Mutations in a minibinder against a serine/threonine-protein phosphatase

The target is a serine/threonine-protein phosphatase from Agaricomycetes, or possibly one domain of it.

Target sequence: MALQPSFQKSLVIAGRYDAPHTLEVFLDYVCPFSAKMSLAIDSVLRPLFAPGGKYDGKVKLIFRNQVQPWHASSTLVHEAGLAVSRVAPQDFWKFSLALFKAQDEYFDIPTSTLTPLQIREKLAKLVGDAIGQDKVAAFQDTLALKSSPNGGNAVTDDLKYTIKFSRQNSIHVSPTVLWDGLVANEISSSWGEKEWKEFLEKKVTV

Starting binder sequence: GNDSDYPFKERMDMVDAAEEVAQAYRALVKNGYDAKSKAAMLKLANEFKAKYGLKNLLFYASENLLDQYPDFKKYVQ

Structure prediction before any mutation:
């Protein structure tokens, strides 16, 4: 299993988990190129892998949290994604797309005067606006700091896992895309319907 | 449209324009720095700079070129 069981319902953002081909997208919410790719994921790839789509049952699409620690806020926005994965896994992609669209609020300069708690408060508001106010309390509880001074929160181990996964697989930058476990260097964040359909026509063998 | 959508749409246009400059720079390197490829890359870089500024060009194009082509900055200044 390339994916922890607890995240299968959230991080498989398109296609069936048992599809024979795997497309993995390593995205950082505060990366503008990852935001660009998220549009093609939403408008092109998800419909192609959905029930009734051309590649239904053939390809699964896995979202991989790519923390880029040279942006201080990157860790915090990925905490938010992991918290949504726990409290509302069915809304993970809807939240993620909303966060990509609001990413400039989490860039280095706008967050330079905010505390980590203030950034988590902004993210909680986004949860309410994007996926419903009824999710906010559970989201905030998930991100609540533990009593130990350096103990993190309920998603800290999930965050450690995703960072270790990228490091062990030599994934350094966002966006990075794997097709069936191999880096697909030809894939560009600027790809639209034409480029993606041409790629899939060549690469889907089953 | 929606005011919250306006910065996002402009940012996505900027990302696309930076990708064009980056692709033109990769082509320049692949072609051995020939005059035709250099003129094509500089045209796109200058159009980007005029519309979005040098700082955005270095930020967005460098994100795609960061460790592969350190000389990019020299060519677009």
């Amino acid at each position: 299993m390339a994916l922890q069981p607890s995240f299968q319902k959230s991080l498989v953002i398109a296609g069936r988990y048992d599809a024979p081909h795997t497309l993995e997208v390593f995205l950082d919410y505060v990366c503008p190129f990852s935001a660009k790719m998220s549009l093609a994921i939403d408008s092109v790839l998800r419909p192609l892998f959905a029930p009734g789509g051309k590649y239904d049952g053939k390809v699964k699409l896995i979202f991989r949290n790519q923390v880029q620690p040279w942006h201080a806020s990157s860790t915090l926005v990925h905490e938010a994604g992991l918290a949504v994965s726990r409290v509302a896994p069915q809304d993970f992609w809807k939240f993620s797309l909303a966060l990509f669209k609001a990413q400039d609020e989490y860039f280095d300069i706008p967050t330079s005067t905010l505390t980590p708690l203030q950034i988590r408060e902004k993210l909680a508001k986004l949860v309410g606006d994007a996926i419903g106010q009824d999710k906010v309390a559970a989201f905030q509880d998930t991100l609540a700091l533990k009593s130990s001074p350096n103990g993190g929160n309920a998603v800290t181990d999930d965050l450690k896992y995703t960072i270790k996964f990228s490091r062990q697989n030599s994934i350094h930058v966002s966006p990075t895309v794997l097709w069936d476990g191999l880096v697909a260097n030809e894939i560009s964040s600027s790809w639209g319907e034409k480029e993606w359909k041409e790629f899939l026509e060549k690469k889907v063998t089953v | 449209g929606n005011d919250s959508d306006y910065p996002f749409k402009e940012r996505m246009d900027m990302v696309d324009a930076a990708e064009e400059v980056a692709q033109a720079y990769r082509a320049l390197v692949k072609n051995g720095y020939d005059a035709k490829s250099k003129a094509a890359m500089l045209k796109l870089a200058n159009e980007f700079k005029a519309k979005y500024g040098l700082k955005n060009l270095l930020f967005y194009a460098s994100e795609n070129l960061l460790d592969q082509y350190p000389d990019f900055k020299k060519y677009v200044q």

Every structure here is predicted, and every binding outcome is inferred from those structures rather than measured.

1. Q: Assume V15L is introduced into the starting binder. Is binding predicted to drop? A: Yes, it is predicted to drop. V15, in the binder's first helix, rests against the target's P32, F33 and K36. Leucine is also hydrophobic but reaches farther, so it may crowd a spot that valine already fills. The mutant cannot be placed reliably on the target, leaving its contacts unknown.

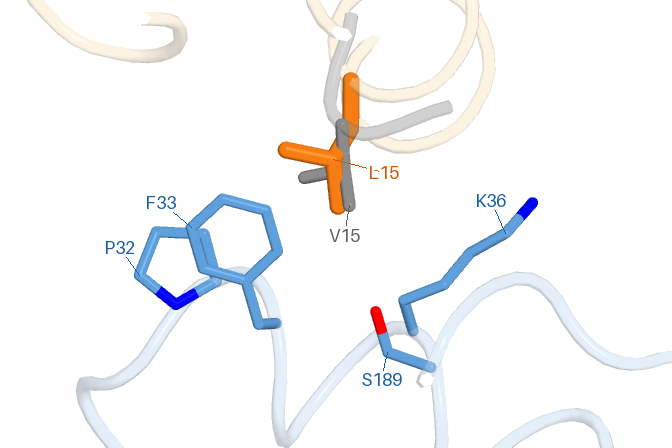
V15L is shown with the old side chain in gray, the new one in orange, and target residues P32, F33, K36 and S189 in blue. Each close-up shows one of several predicted models, with close polar atoms joined by dashes; only those that persist from model to model count as bonds in the text.

2. Q: Evaluate the effect of D16L on affinity for the target. A: Predicted affinity decreases sharply. D16, also in the binder's first helix, forms a salt bridge with target K36 and a hydrogen bond with target S190. The mutant has no dependable bound model, but leucine's nonpolar side chain can make neither interaction, which probably accounts for the loss.

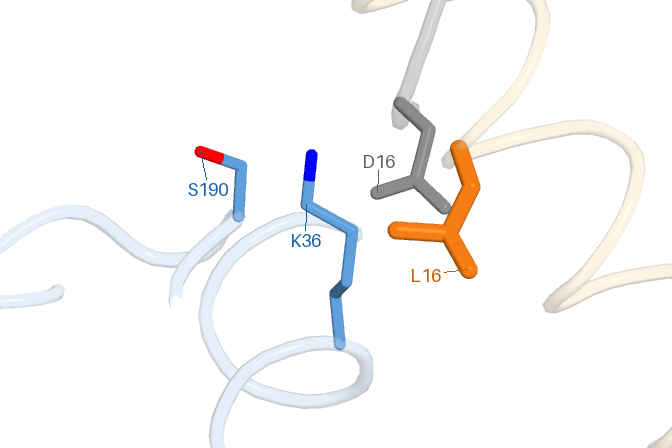
D16L is shown beside target residues K36 and S190.

3. Q: How would binding shift if the binder took on V15W? A: It would likely weaken. Tryptophan puts a bulky double ring where valine fits against target P32, F33 and K36. Where the ring would settle is uncertain, but this result and V15L together suggest limited room.

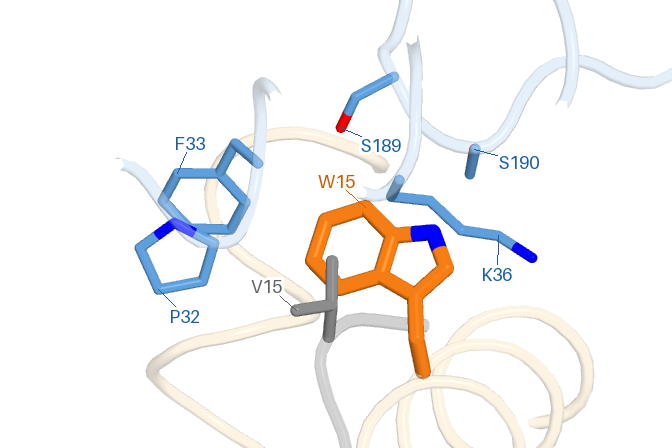
V15W is shown with target residues P32, F33, K36, S189 and S190.

4. Q: Is binding better after E63H, or not? A: Not better; it is predicted to stay about the same. E63, in the binder's third helix, lies against target F33, and histidine does likewise. That contact apparently does not require a negative charge. The binder keeps E63.

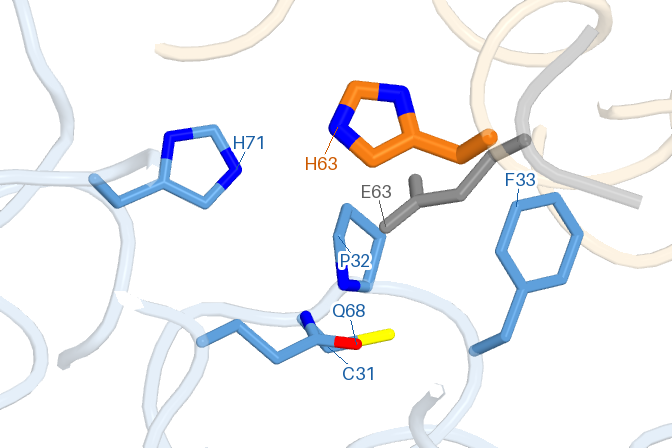
E63H is shown among target residues C31, P32, F33, Q68 and H71.

5. Q: What does D16Y do to affinity for the target? A: It lowers predicted affinity greatly. Tyrosine's hydroxyl could in principle replace aspartate's hydrogen bond to target S190, but it sits on a large ring and offers no charge to target K36. Lost charge and added bulk are both plausible causes, though no trustworthy bound structure emerges to check them.

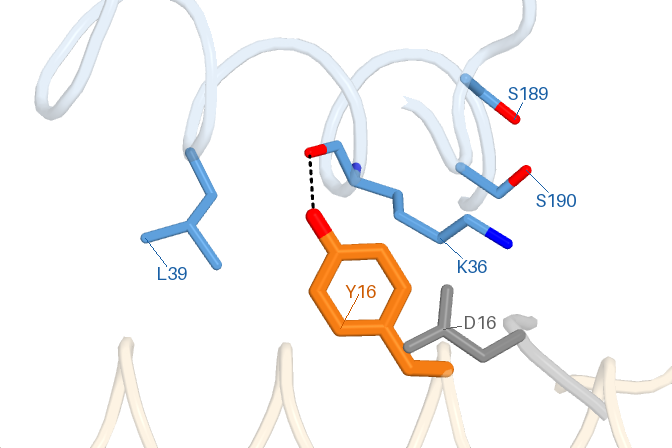
D16Y is shown near target residues K36, L39, S189 and S190.

6. Q: Assume D16E is introduced. Is binding predicted to drop? A: Yes, it is predicted to drop, though less than with leucine or tyrosine. Glutamate retains the charge that pairs with target K36 but is one carbon longer. Its placement is unresolved; the extra reach may put the acid group out of line with target K36 and S190.

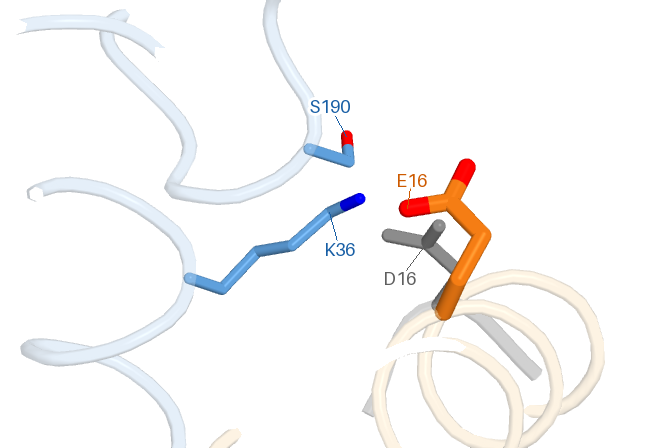
D16E is shown beside target residues K36 and S190.

7. Q: Evaluate the effect of R11N on affinity for the target. A: Predicted affinity decreases. R11, in the binder's first helix, stretches along target Q103, D104 and F107, with a hydrogen bond to Q103 and a salt bridge to D104. The mutant's contacts are uncertain, but asparagine is neutral and probably too short to span this patch.

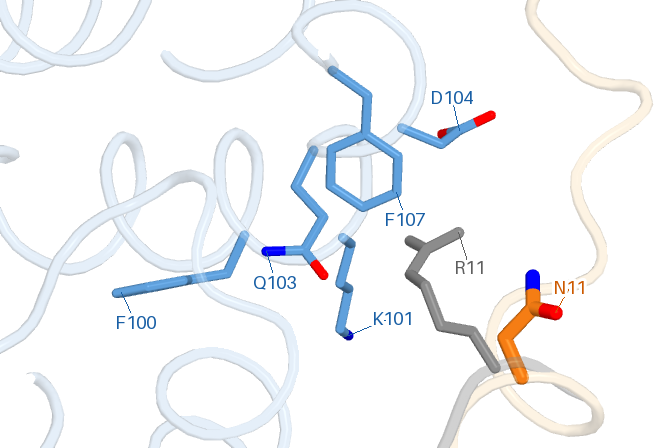
R11N is shown with target residues including Q103, D104 and F107.

8. Q: How would binding shift if the binder took on D16N? A: It is predicted to weaken greatly. Asparagine is close to aspartate in size and can still form hydrogen bonds, but it cannot make the salt bridge to target K36. Although the bound arrangement is unclear, the series points to charge: every neutral replacement tried here fares worse than glutamate.

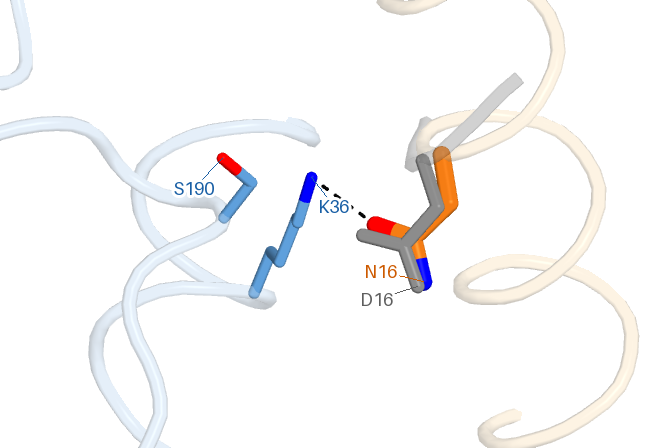
D16N is shown beside target residues K36 and S190.

9. Q: Is binding better after R11A, or not? A: It is not; predicted binding is far worse. Alanine removes both the charge that meets target D104 and the long chain that lies along target Q103 and F107. No reliable complex is predicted. Asparagine's milder loss may mean that it retains some polar contact unavailable to a methyl group.

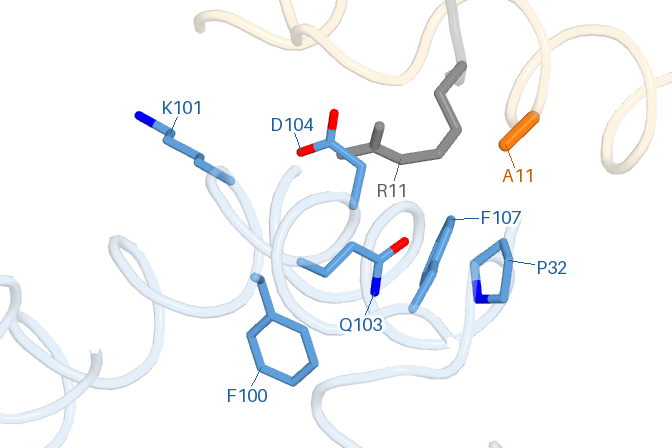
R11A is shown with target residues including K101, Q103, D104 and F107.

10. Q: What does R11Y do to affinity for the target? A: It lowers predicted affinity steeply. Tyrosine is large, but its rigid, neutral ring cannot reproduce arginine's salt bridge to target D104. Its own contacts cannot be established, yet size alone seems no substitute for a flexible, positive side chain. The starting binder is still the best design so far.

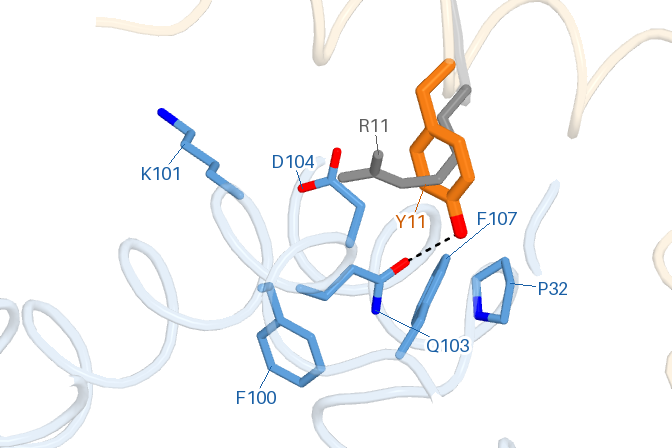
R11Y is shown with target residues including P32, Q103, D104 and F107.

11. Q: Assume N64A is introduced. Is binding predicted to drop? A: No, it is predicted to rise greatly. N64, in the binder's third helix, touches target F33, and so does alanine, so the contacts alone do not explain the gain. A methyl group may suit the aromatic ring better than an amide that must shed water, and alanine also favors helices. N64A is carried forward.

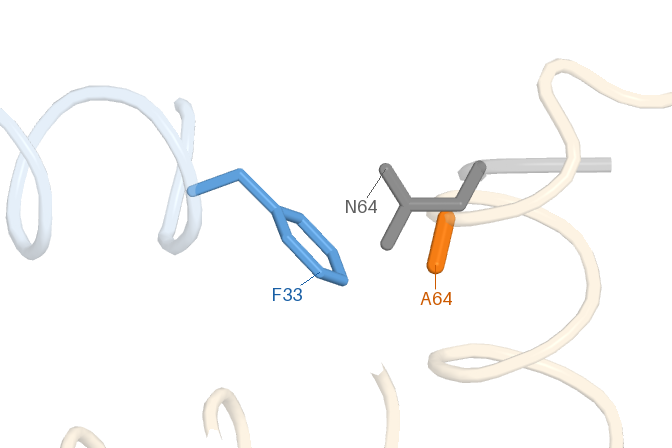
N64A is shown against target residue F33.

12. Q: Evaluate the effect on affinity of adding E19K to the N64A binder. A: Predicted affinity decreases sharply. E19, in the binder's first helix, touches target F33 and S190 and hydrogen-bonds to S189. Lysine keeps the F33 contact and bonds to target S188 and S189, but leaves S190. Elsewhere, binder R11 gains a hydrogen bond to the backbone of target K101, and binder D16 settles against S190, while binder R11, V15 and Y60 lose touch with target F107, K36 and F33, respectively. The reversed charge may shift the binder enough for lost packing to outweigh the new bonds. E19 stays.

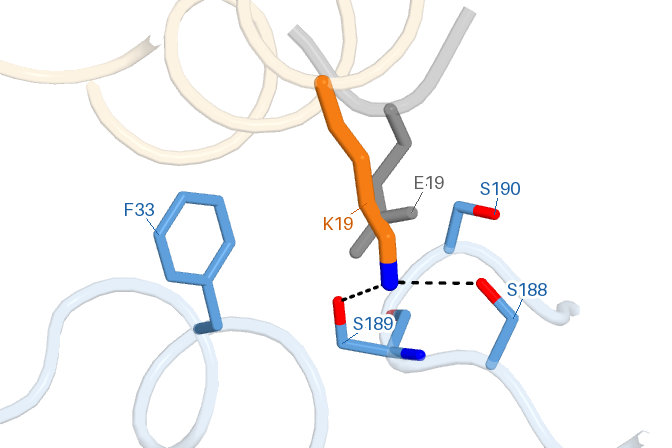
E19K is shown with target residues F33, S188, S189 and S190.

13. Q: How would binding shift if the N64A binder took on Y60L? A: It would probably strengthen. At this position in the binder's third helix, both tyrosine and leucine cover target P32 and F33. The smaller hydrophobic side chain may let the helix seat better: binder F59 now reaches target F107, and binder E63 hydrogen-bonds to target H71. Meanwhile, binder D16 trades its hydrogen bond to target S190 for simple packing, and binder R11 and V15 part from target F107 and K36, respectively. Y60L+N64A becomes the best design so far.

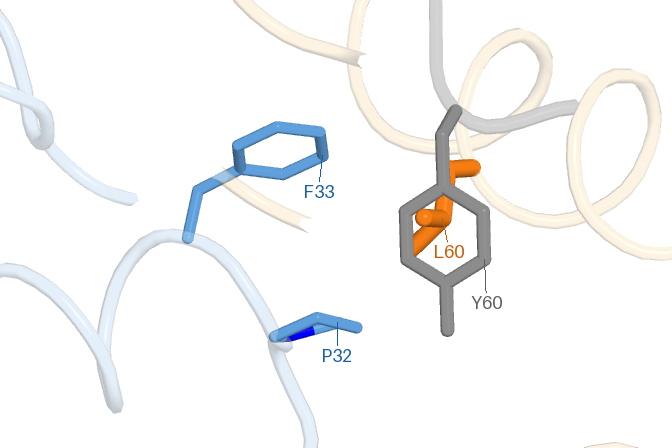
Y60L is shown against target residues P32 and F33.

14. Q: Is binding better after D3Y is added to Y60L+N64A, or not? A: Yes, it is predicted to be better. D3, in a loop near the binder's N-terminus, makes no lasting contact with the target. Tyrosine reaches target P32 and F107, and binder V15 regains its contact with target K36. Aromatic rings pack well against proline and phenylalanine, so the gain probably comes from covering more of this nonpolar patch. D3Y+Y60L+N64A becomes the best design so far.

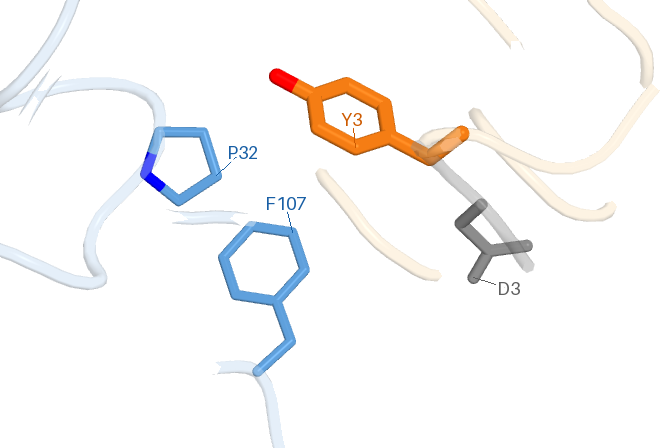
D3Y is shown with target residues P32 and F107.

15. Q: What does A64M do to the affinity of the best design so far? A: It lowers predicted affinity. Methionine touches target F33 just as alanine does, but binder A18 and E19 lose that ring, and binder L66 loses target W70. A hydrogen bond gained between binder E19 and target S189 apparently does not compensate. The longer side chain may crowd the other residues around target F33. The binder keeps A64.

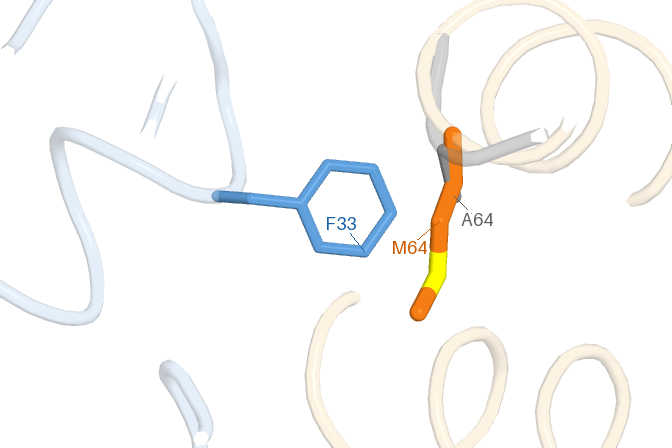
A64M is shown against target residue F33.

16. Q: Assume L66E is introduced into the best design so far. Is binding predicted to drop? A: No, it is predicted to stay about level. L66, in a binder loop, leans on target W70 and V173. Glutamate retains only V173, and binder A18 and E19 slip away from target F33. The contacts do not explain why these losses cost so little. The mutation is not kept.

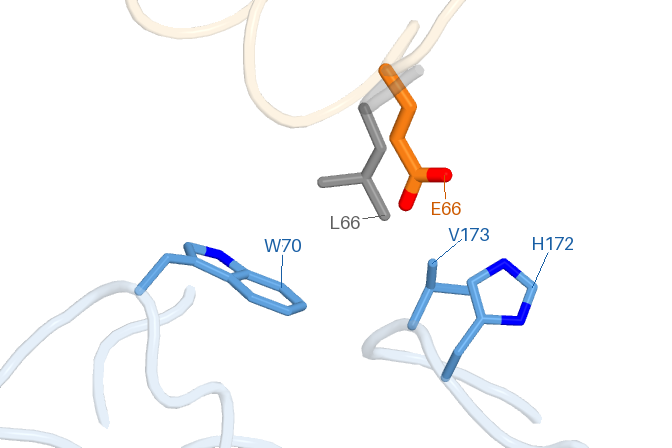
L66E is shown near target residues W70, H172 and V173.

17. Q: Evaluate the effect of Y3V on the affinity of the best design so far. A: Predicted affinity decreases. Where tyrosine lies against target P32 and F107, valine only grazes F107. Binder V15 also loses target K36, and binder A18 loses target F33. Hydrophobic character alone seems insufficient here, since the loop probably needs the reach and broad face of a ring. Y3 stays.

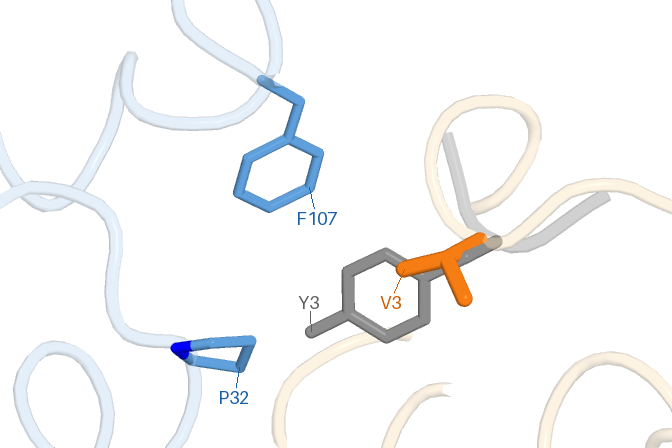
Y3V is shown with target residues P32 and F107.

The best design overall is D3Y+Y60L+N64A, which is predicted to bind far better than the starting binder and has a confidently modelled interface.

Final binder sequence: GNYSDYPFKERMDMVDAAEEVAQAYRALVKNGYDAKSKAAMLKLANEFKAKYGLKNLLFLASEALLDQYPDFKKYVQ

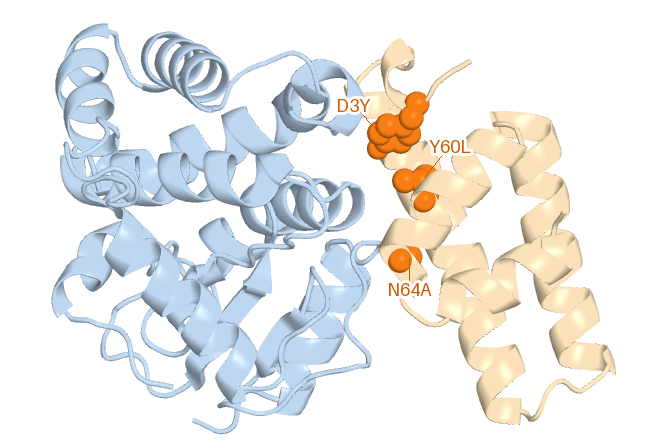
The whole final complex is shown with the target in pale blue, the binder in pale orange, and the changed binder side chains Y3, L60 and A64 as orange spheres.

The predictions favor a binder that covers the target's nonpolar P32, F33 and F107 with side chains of well-matched size. On the binder, that means an aromatic ring at position 3, a compact valine at 15, leucine in preference to tyrosine at 60, and a small alanine at 64. Binder A18 and F59 add to this patch, while F8 lies against target L39 and K101, and M12 against target A35, K36 and L39; their preferences are untested.

Around that core, the predictions favor specific charges: binder R11 paired with target D104, the short acid D16 paired with target K36, and E19 beside the target's S188 to S190 loop. Binder positions 63 and 66 appear more tolerant, on the evidence of one substitution each. The computed outcomes argue against neutral replacements at 11 or 16, a longer acid at 16, lysine at 19, extra bulk at 15 or 64, and a short side chain at 3.